User: A phenylalanine stands out on a helix of this target, an Rha family transcriptional regulator from Pseudomonadota, with lysines and an arginine nearby. What does a nanobody need to bind there?

The target: MTPLKKAIFVFGREHIAQAAGVSSPSLVSHWVRRGVPPKHCKAIEKATDGLVTAHDLRPDIFPTPDNLPTEVNQ

The starting nanobody: QVQLVESGGGLVQAGGSLRLSCAASGRISSDNDMGWFRQAPGKEREFVAVVDDDGSFIDYAHSVKGRFTISRDNAKNTVYLQMNSLKPEDTAVYYCAVYDFDDDTENGYYWGQGTQVTVSS

Structure prediction before any mutation:
Amino acid sequence: MTPLKKAIFVFGREHIAQAAGVSSPSLVSHWVRRGVPPKHCKAIEKATDGLVTAHDLRPDIFPTPDNLPTEVNQ
Amino acid sequence: QVQLVESGGGLVQAGGSLRLSCAASGRISSDNDMGWFRQAPGKEREFVAVVDDDGSFIDYAHSVKGRFTISRDNAKNTVYLQMNSLKPEDTAVYYCAVYDFDDDTENGYYWGQGTQVTVSS
């Protein structure tokens, strides 16, 4: 259920790896367990056209100013 | 190895409805997403919908939001796509996909064979 898992499902590990400038899709799978390195979050956001944001990936690093609460899915 | 079998495609008039099903067999870890992609003639494959392993996260492509509903039945390892208010633009081959997040060694996606959906005006 992580934002990175959504990005991987929609775009594939290879697309995410290419956007981050890493040579191995398996590094993207490691990020699922360990967190996305902050230096890659903006590139992933851009590559997904904002489907996942840098804030979604690392909220401890990229705060979202004054956002409305996320709507609860029903 | 995971095998996926889609069903429920066909020909339907614009404004009509179809329900796609995809049954997964074989070993799938508990940490997975299921979903649907589609590919229209002459176009690249595009994302349609995704649901996570316990159903708590669901998302849709903008073009289908409000018309399509994804669901899954984990007892049957089956994912569904209810497609309402169909438009000719929805005409495509629809592919079921499973992504297994615990399989670091070989696999991203497992894909079905696809099922044709044709929406006539």

Reply: Every structure and binding effect here is computed, with nothing measured. Each step mutates the parent, the best nanobody so far, and is compared with it. Numbering is sequential along each chain and follows no antibody scheme.

User: The starting design has no reliable pose, so its contacts are unknown. Do F57L in CDR2 and Y109I in CDR3 hurt binding?

Reply: Yes, they hurt predicted binding. The pose remains uncertain, so no contact explains the loss.

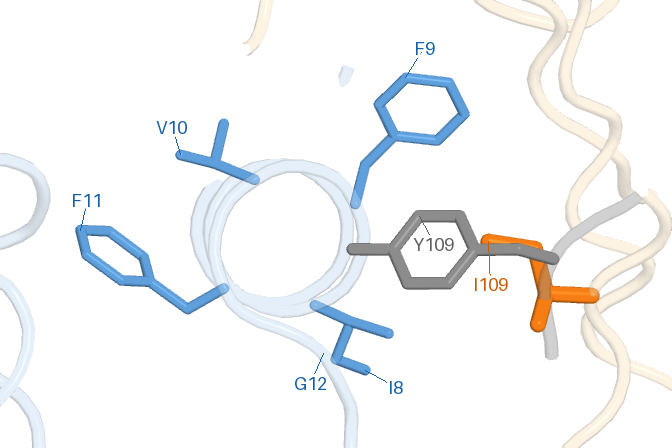
Y109I near target I8 to G12, with the old side chain gray, the new one orange and target residues blue. Each close-up shows one of several predicted models, with close polar atoms joined by dashes; the description keeps to bonds found in a majority of the models.

User: How do Y99R and D104G, both in CDR3, affect the favourability of binding?

Reply: It is predicted to go down. There is still no dependable pose to interpret, and the starting design remains the parent.

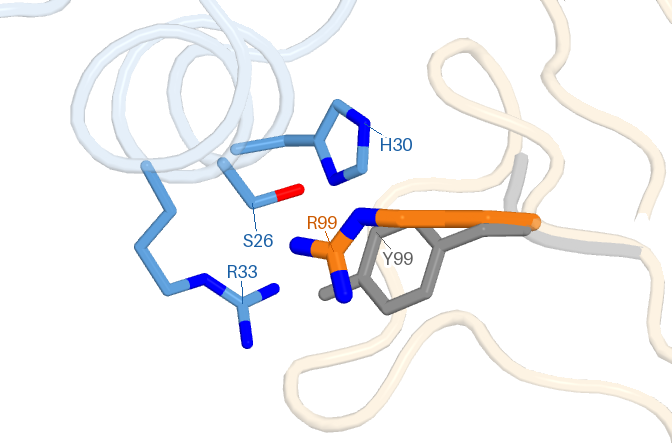
Y99R near target S26, H30 and R33, with the old binder laid onto the new pose.

User: Would D33W in CDR1 with N107D in CDR3 be a gain or a loss?

Reply: A large predicted gain, and this becomes the parent. A clear pose appears: binder W33 lies against target T2, K5, K6 and F9, while binder D107 grazes target R13. The indole plausibly suits the phenyl ring and the lysines' hydrocarbon stems, and the acid the arginine, but this step cannot divide the credit.

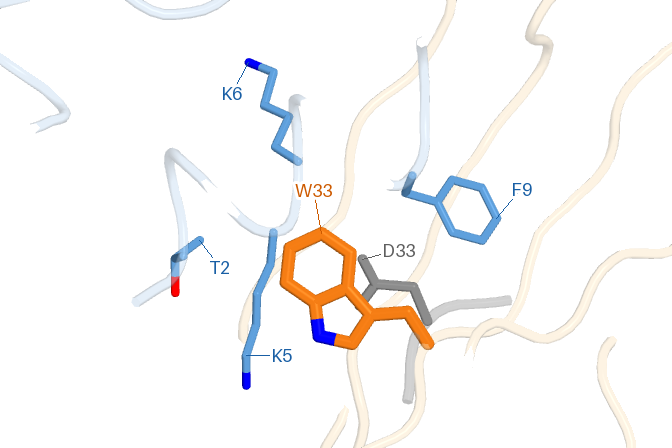
D33W with target T2, K5, K6 and F9.

User: In CDR1, D31 forms a salt bridge with target K5, while binder F57 rests on target T2 and K6. Are D31Y and F57Q likely to hurt the interaction?

Reply: Yes, they are expected to hurt it. Y31 finds no stable contact, and Q57 turns to target M1, touching it and hydrogen bonding to its backbone. Losing the charge pair may contribute.

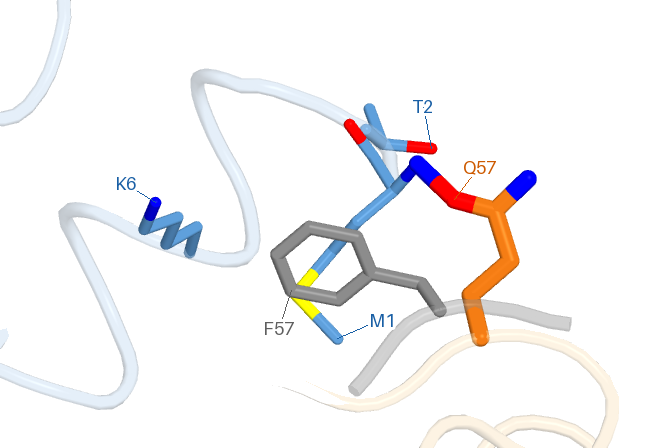
F57Q with target M1, T2 and K6.

User: Binder Y99 sits against target I8 and F9, and D107 skims target R13. Do Y99P and D107N hurt binding?

Reply: Yes, predicted binding suffers greatly, and the pose becomes uncertain. Proline removes an aromatic ring and may distort the base of CDR3, while asparagine removes a charge. Either could matter.

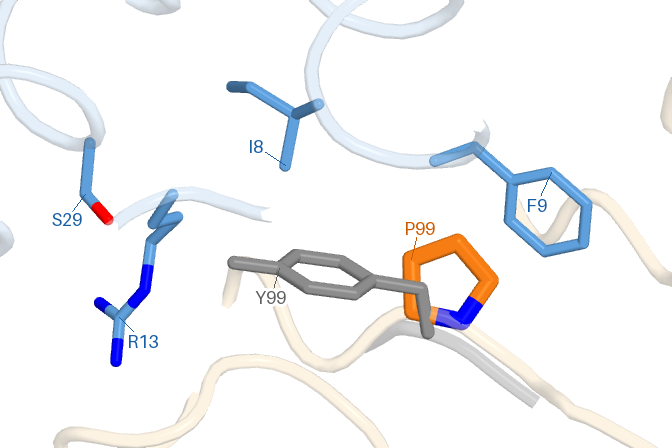
Y99P with target I8, F9, R13 and S29.

User: In CDR3, the backbone of E106 hydrogen bonds to target R13. Y109 covers target F9 and G12 and bonds to the backbone of both and of I8. How do E106D and Y109W affect favourability?

Reply: It is essentially unaffected in the prediction, so the parent stays. D106 keeps its bond. W109 bonds only to target F9 but lies against F9, F11 and G12. New contacts elsewhere, including framework F37 on target V10, may offset the lost bonds.

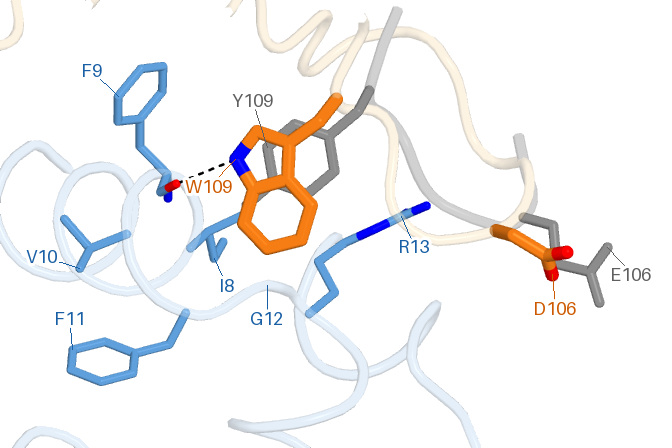
Y109W and E106D with target I8 to R13.

User: Binder W33 spans target T2, K5, K6 and F9, and Y109 holds the target backbone. Would W33L with Y109R be a gain or a loss?

Reply: A predicted loss. L33 meets target M1, K5 and F9 but leaves T2 and K6. R109 bonds to the backbone of target F9 and V10 without the tyrosine's packing. Giving up two broad rings probably loosens the fit.

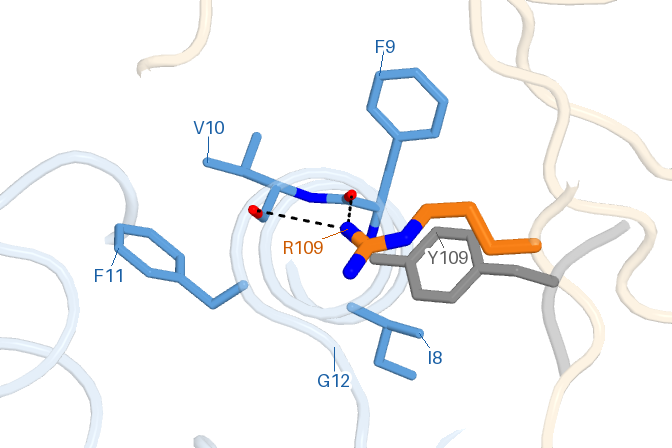
Y109R with target I8 to G12.

User: T105 in CDR3 only brushes target R13. Is T105E likely to hurt the interaction?

Reply: No, it is expected to stay about the same, and the mutation is not kept. E105 has no lasting contact, so its charge apparently adds little.

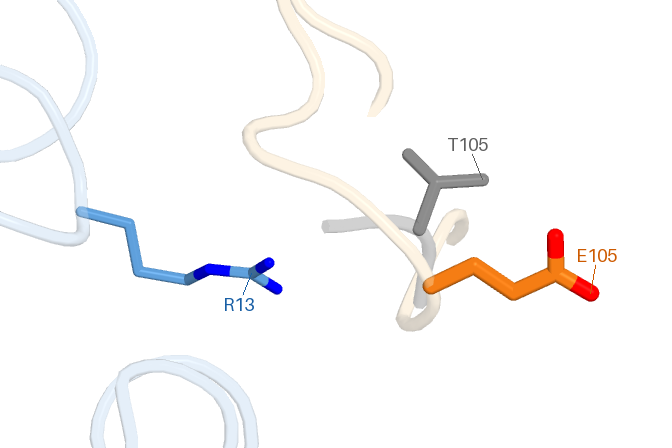
T105E with target R13.

User: Binder D31 pairs with target K5, and E106 bonds through its backbone to target R13. Do D31S and E106D hurt binding?

Reply: No, predicted binding is essentially unchanged, and the parent stands. Both residues now just graze their partners, which suggests that the K5 salt bridge is dispensable and may not explain the earlier loss with D31Y and F57Q.

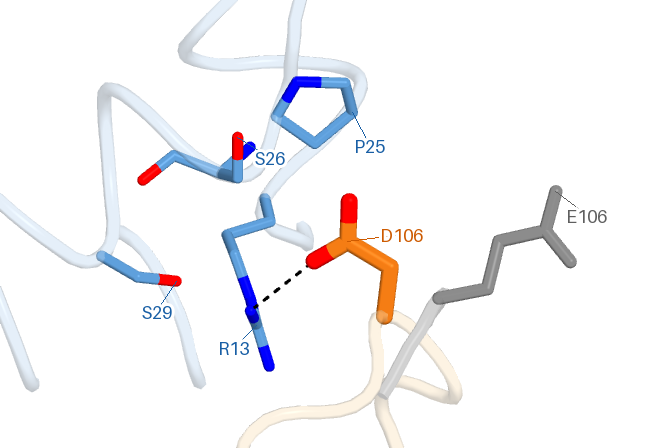
E106D with target R13, P25, S26 and S29.

User: Binder D104 has a salt bridge to target R13. How does D104E affect favourability?

Reply: Computed favourability hardly moves, so D104 stays. The longer acid makes only light contact with R13, so this bridge also seems expendable, at least with the charge retained.

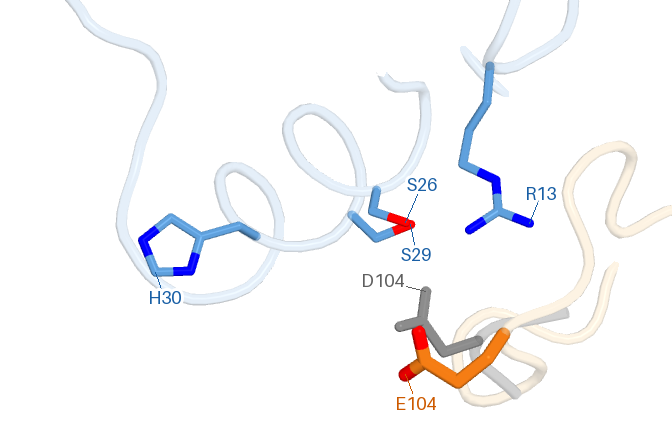
D104E with target R13, S26, S29 and H30.

User: In CDR3, D102 has no stable partner and T105 brushes target R13. Would D102S with T105E be a gain or a loss?

Reply: A predicted gain, giving a new parent. S102 has no stable partner either, and E105 only skims R13. Binder F37 gains target V10, while D104 loses its R13 bridge. Since T105E alone is neutral, D102S or the combination seems responsible, though the contacts do not clearly show why.

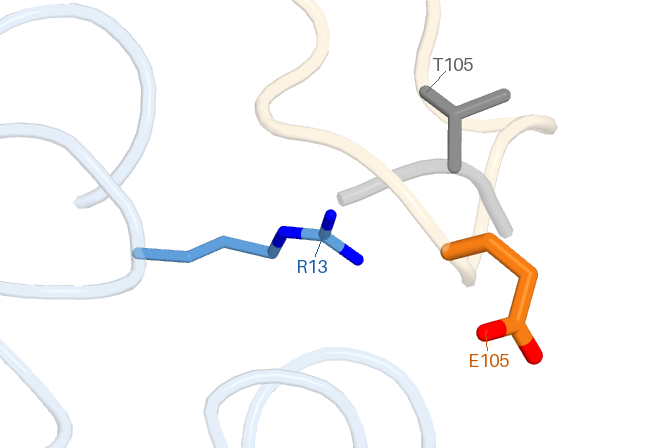
T105E with target R13.

User: In CDR3, A97 grazes target F9 and G108 has no regular contact. Are A97R and G108R likely to hurt the interaction?

Reply: No, the modelled interaction stays about the same, and neither is kept. R97 rests on F9 and bonds to its backbone, while R108 stays free. Other contacts shift, with binder F47 leaving target F9 and Y109 losing its bond to target I8, so gains and losses may cancel.

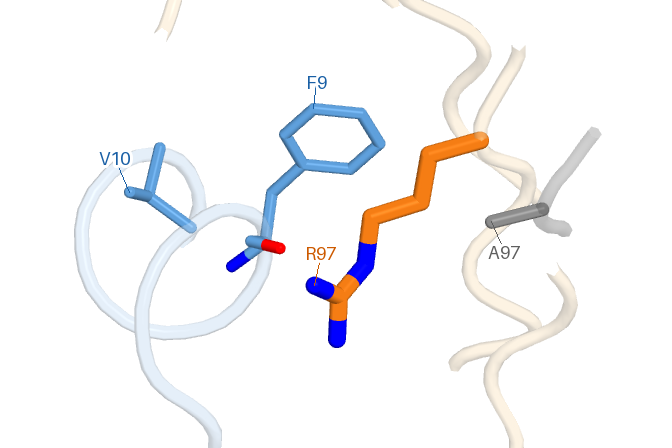
A97R with target F9 and V10.

User: Binder F57 lies on target T2 and K6, and A97 is just within reach of target F9. Do F57W and A97L hurt binding?

Reply: Yes, they hurt predicted binding. W57 keeps both partners, L97 presses on F9, and binder D107 gains contacts with target G12 and R13. These contacts do not explain the loss, though the extra bulk may fit poorly.

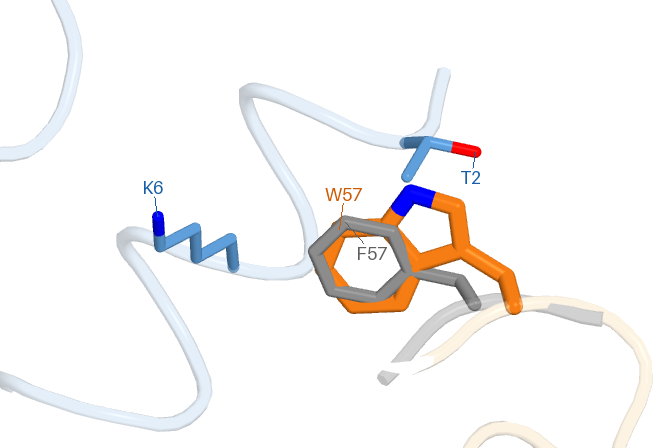
F57W with target T2 and K6.

User: Binder D107 touches target R13 only lightly. How does D107L affect favourability?

Reply: It goes down in the prediction. L107 still grazes R13, but binder D104 and E106 lose their backbone bonds to that arginine, and F37 leaves target V10. The acid may help hold the loop near this positive patch.

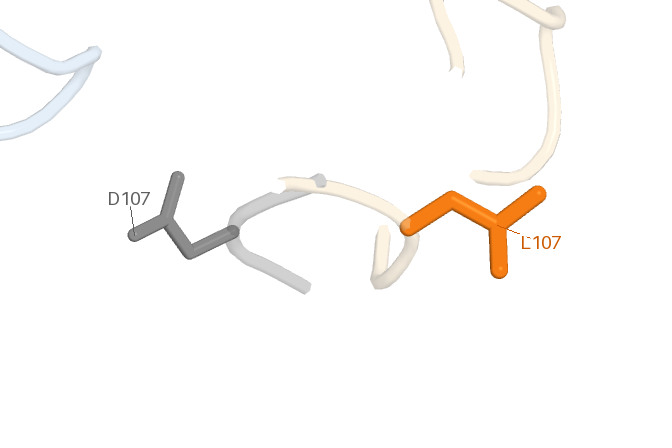
D107L, with the old binder laid onto the new pose and no target residue close enough to draw.

User: At that same light contact, would the small, polar replacement D107T be a gain or a loss?

Reply: A predicted loss, although T107 also brushes target R13. Leucine and threonine both remove the negative charge, so electrostatic attraction probably matters here even without close contact.

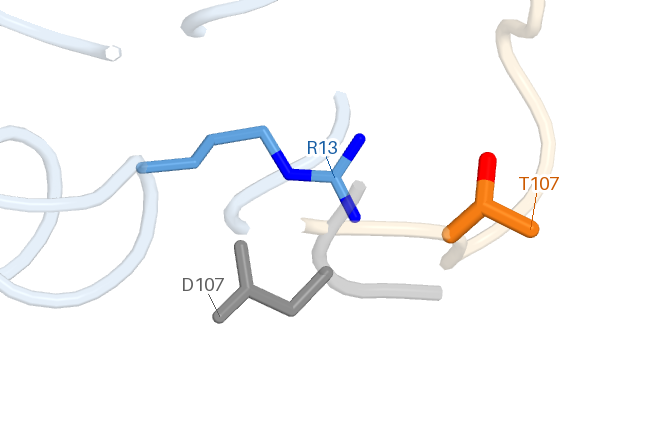
D107T with target R13.

User: Binder F57 still rests on target T2 and K6. Is F57L alone likely to hurt the interaction?

Reply: No, it is predicted to help, and it joins the parent. L57 keeps only T2. A compact hydrophobic side chain may fit this edge better, though the contacts alone do not say so. Its earlier loss comes alongside Y109I, in a design without a clear pose.

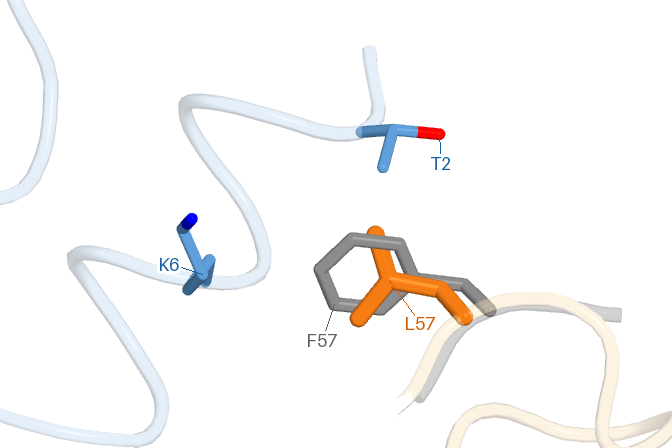
F57L with target T2 and K6.

User: Binder Y109 bonds to the backbone of target I8, F9 and G12 and covers the latter two. Does Y109V hurt binding?

Reply: Yes, predicted binding falls sharply. V109 makes no stable contact, and binder E105 loses a backbone bond to target R13. Valine probably fails because it has neither the reach nor a side-chain hydrogen bond donor, both of which tyrosine and tryptophan offer.

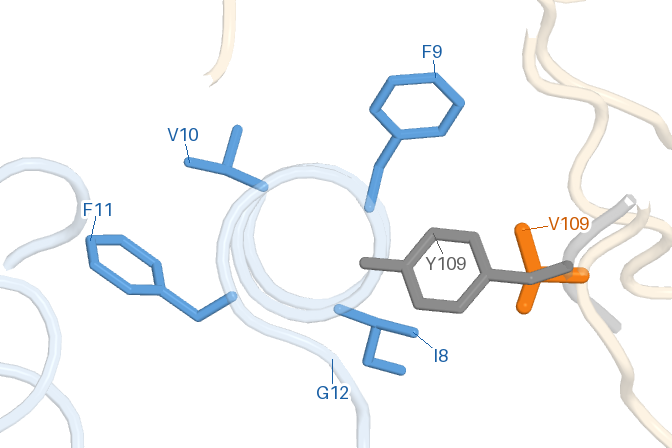
Y109V with target I8 to G12.

User: G35 in CDR1 skims target F9, and binder S102 now grazes target R33. How do G35P and S102G affect favourability?

Reply: It drops steeply in the prediction, and no reliable pose remains. Proline may disrupt the strand facing F9, and glycine may loosen CDR3, but their effects are not separated.

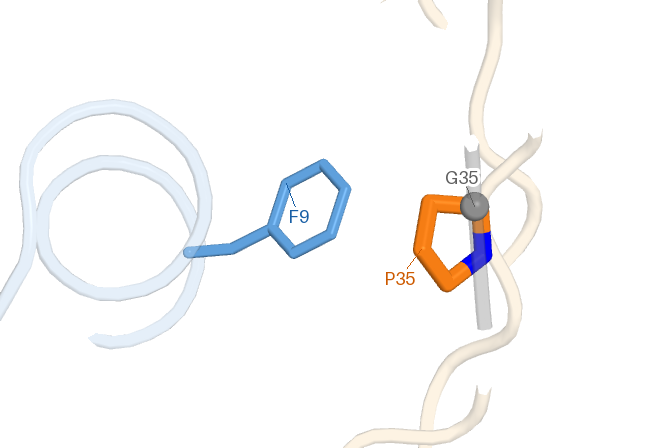
G35P with target F9.

User: V50 in CDR2 sits against target F9, with S102 still near target R33. Would V50G with S102D be a gain or a loss?

Reply: A large predicted loss. G50 scarcely reaches F9, and D102 has no stable contact. Binder W33 loses target T2 and K5, and binder D59 loses its salt bridge to target K6. Removing valine probably opens a gap beside F9, and restoring D102 may add to the cost.

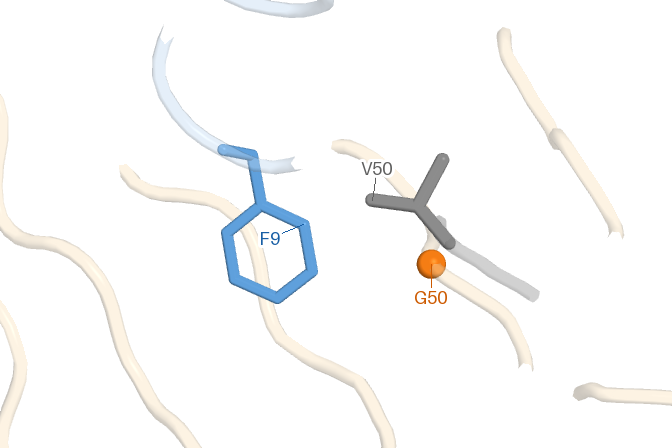
V50G with target F9.

User: Which design comes out best overall?

Reply: The one carrying D33W, F57L, D102S, T105E and N107D. It has a confidently modelled interface and is predicted to bind far better than the start.

Its sequence: QVQLVESGGGLVQAGGSLRLSCAASGRISSDNWMGWFRQAPGKEREFVAVVDDDGSLIDYAHSVKGRFTISRDNAKNTVYLQMNSLKPEDTAVYYCAVYDFSDDEEDGYYWGQGTQVTVSS

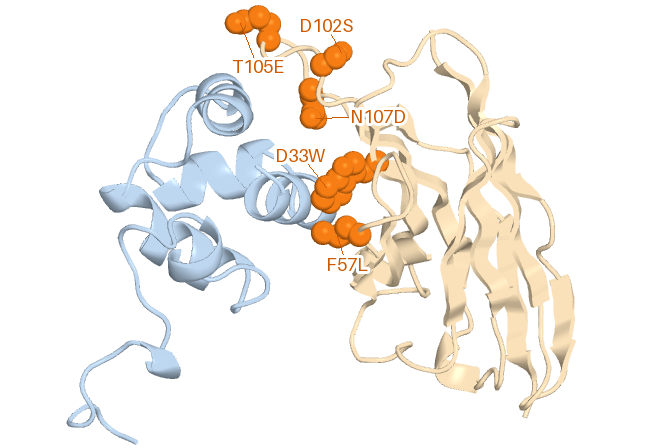
The whole final complex, with the target pale blue, the binder pale orange and side chains that differ from the start as orange spheres.

User: What does this target want from a binder?

Reply: The predictions favour a hydrophobic enclosure for target F9, built from binder W33, V50, Y99, Y109 and framework F37 and F47, with F101 alongside on target K5 and I8. Position 109 has the most direct evidence and suits a large aromatic that can donate a hydrogen bond to the target backbone. Support for rings at 33 and 99 and valine at 50 comes from paired mutations. At 57, leucine is preferred to phenylalanine.

Around that core, they favour acids facing the target's positive residues. Binder D107 ends up paired with target R13, D59 with K6, D104 with R33 and D31 with K5, although that last bridge appears optional. Acid is not favoured everywhere, since serine does better at 102 alongside E105.

They argue against removing the charge at 107, shrinking the side chains around target F9 and, less directly, placing proline at 35 or 99. Extra contacts alone do not assure better predicted binding.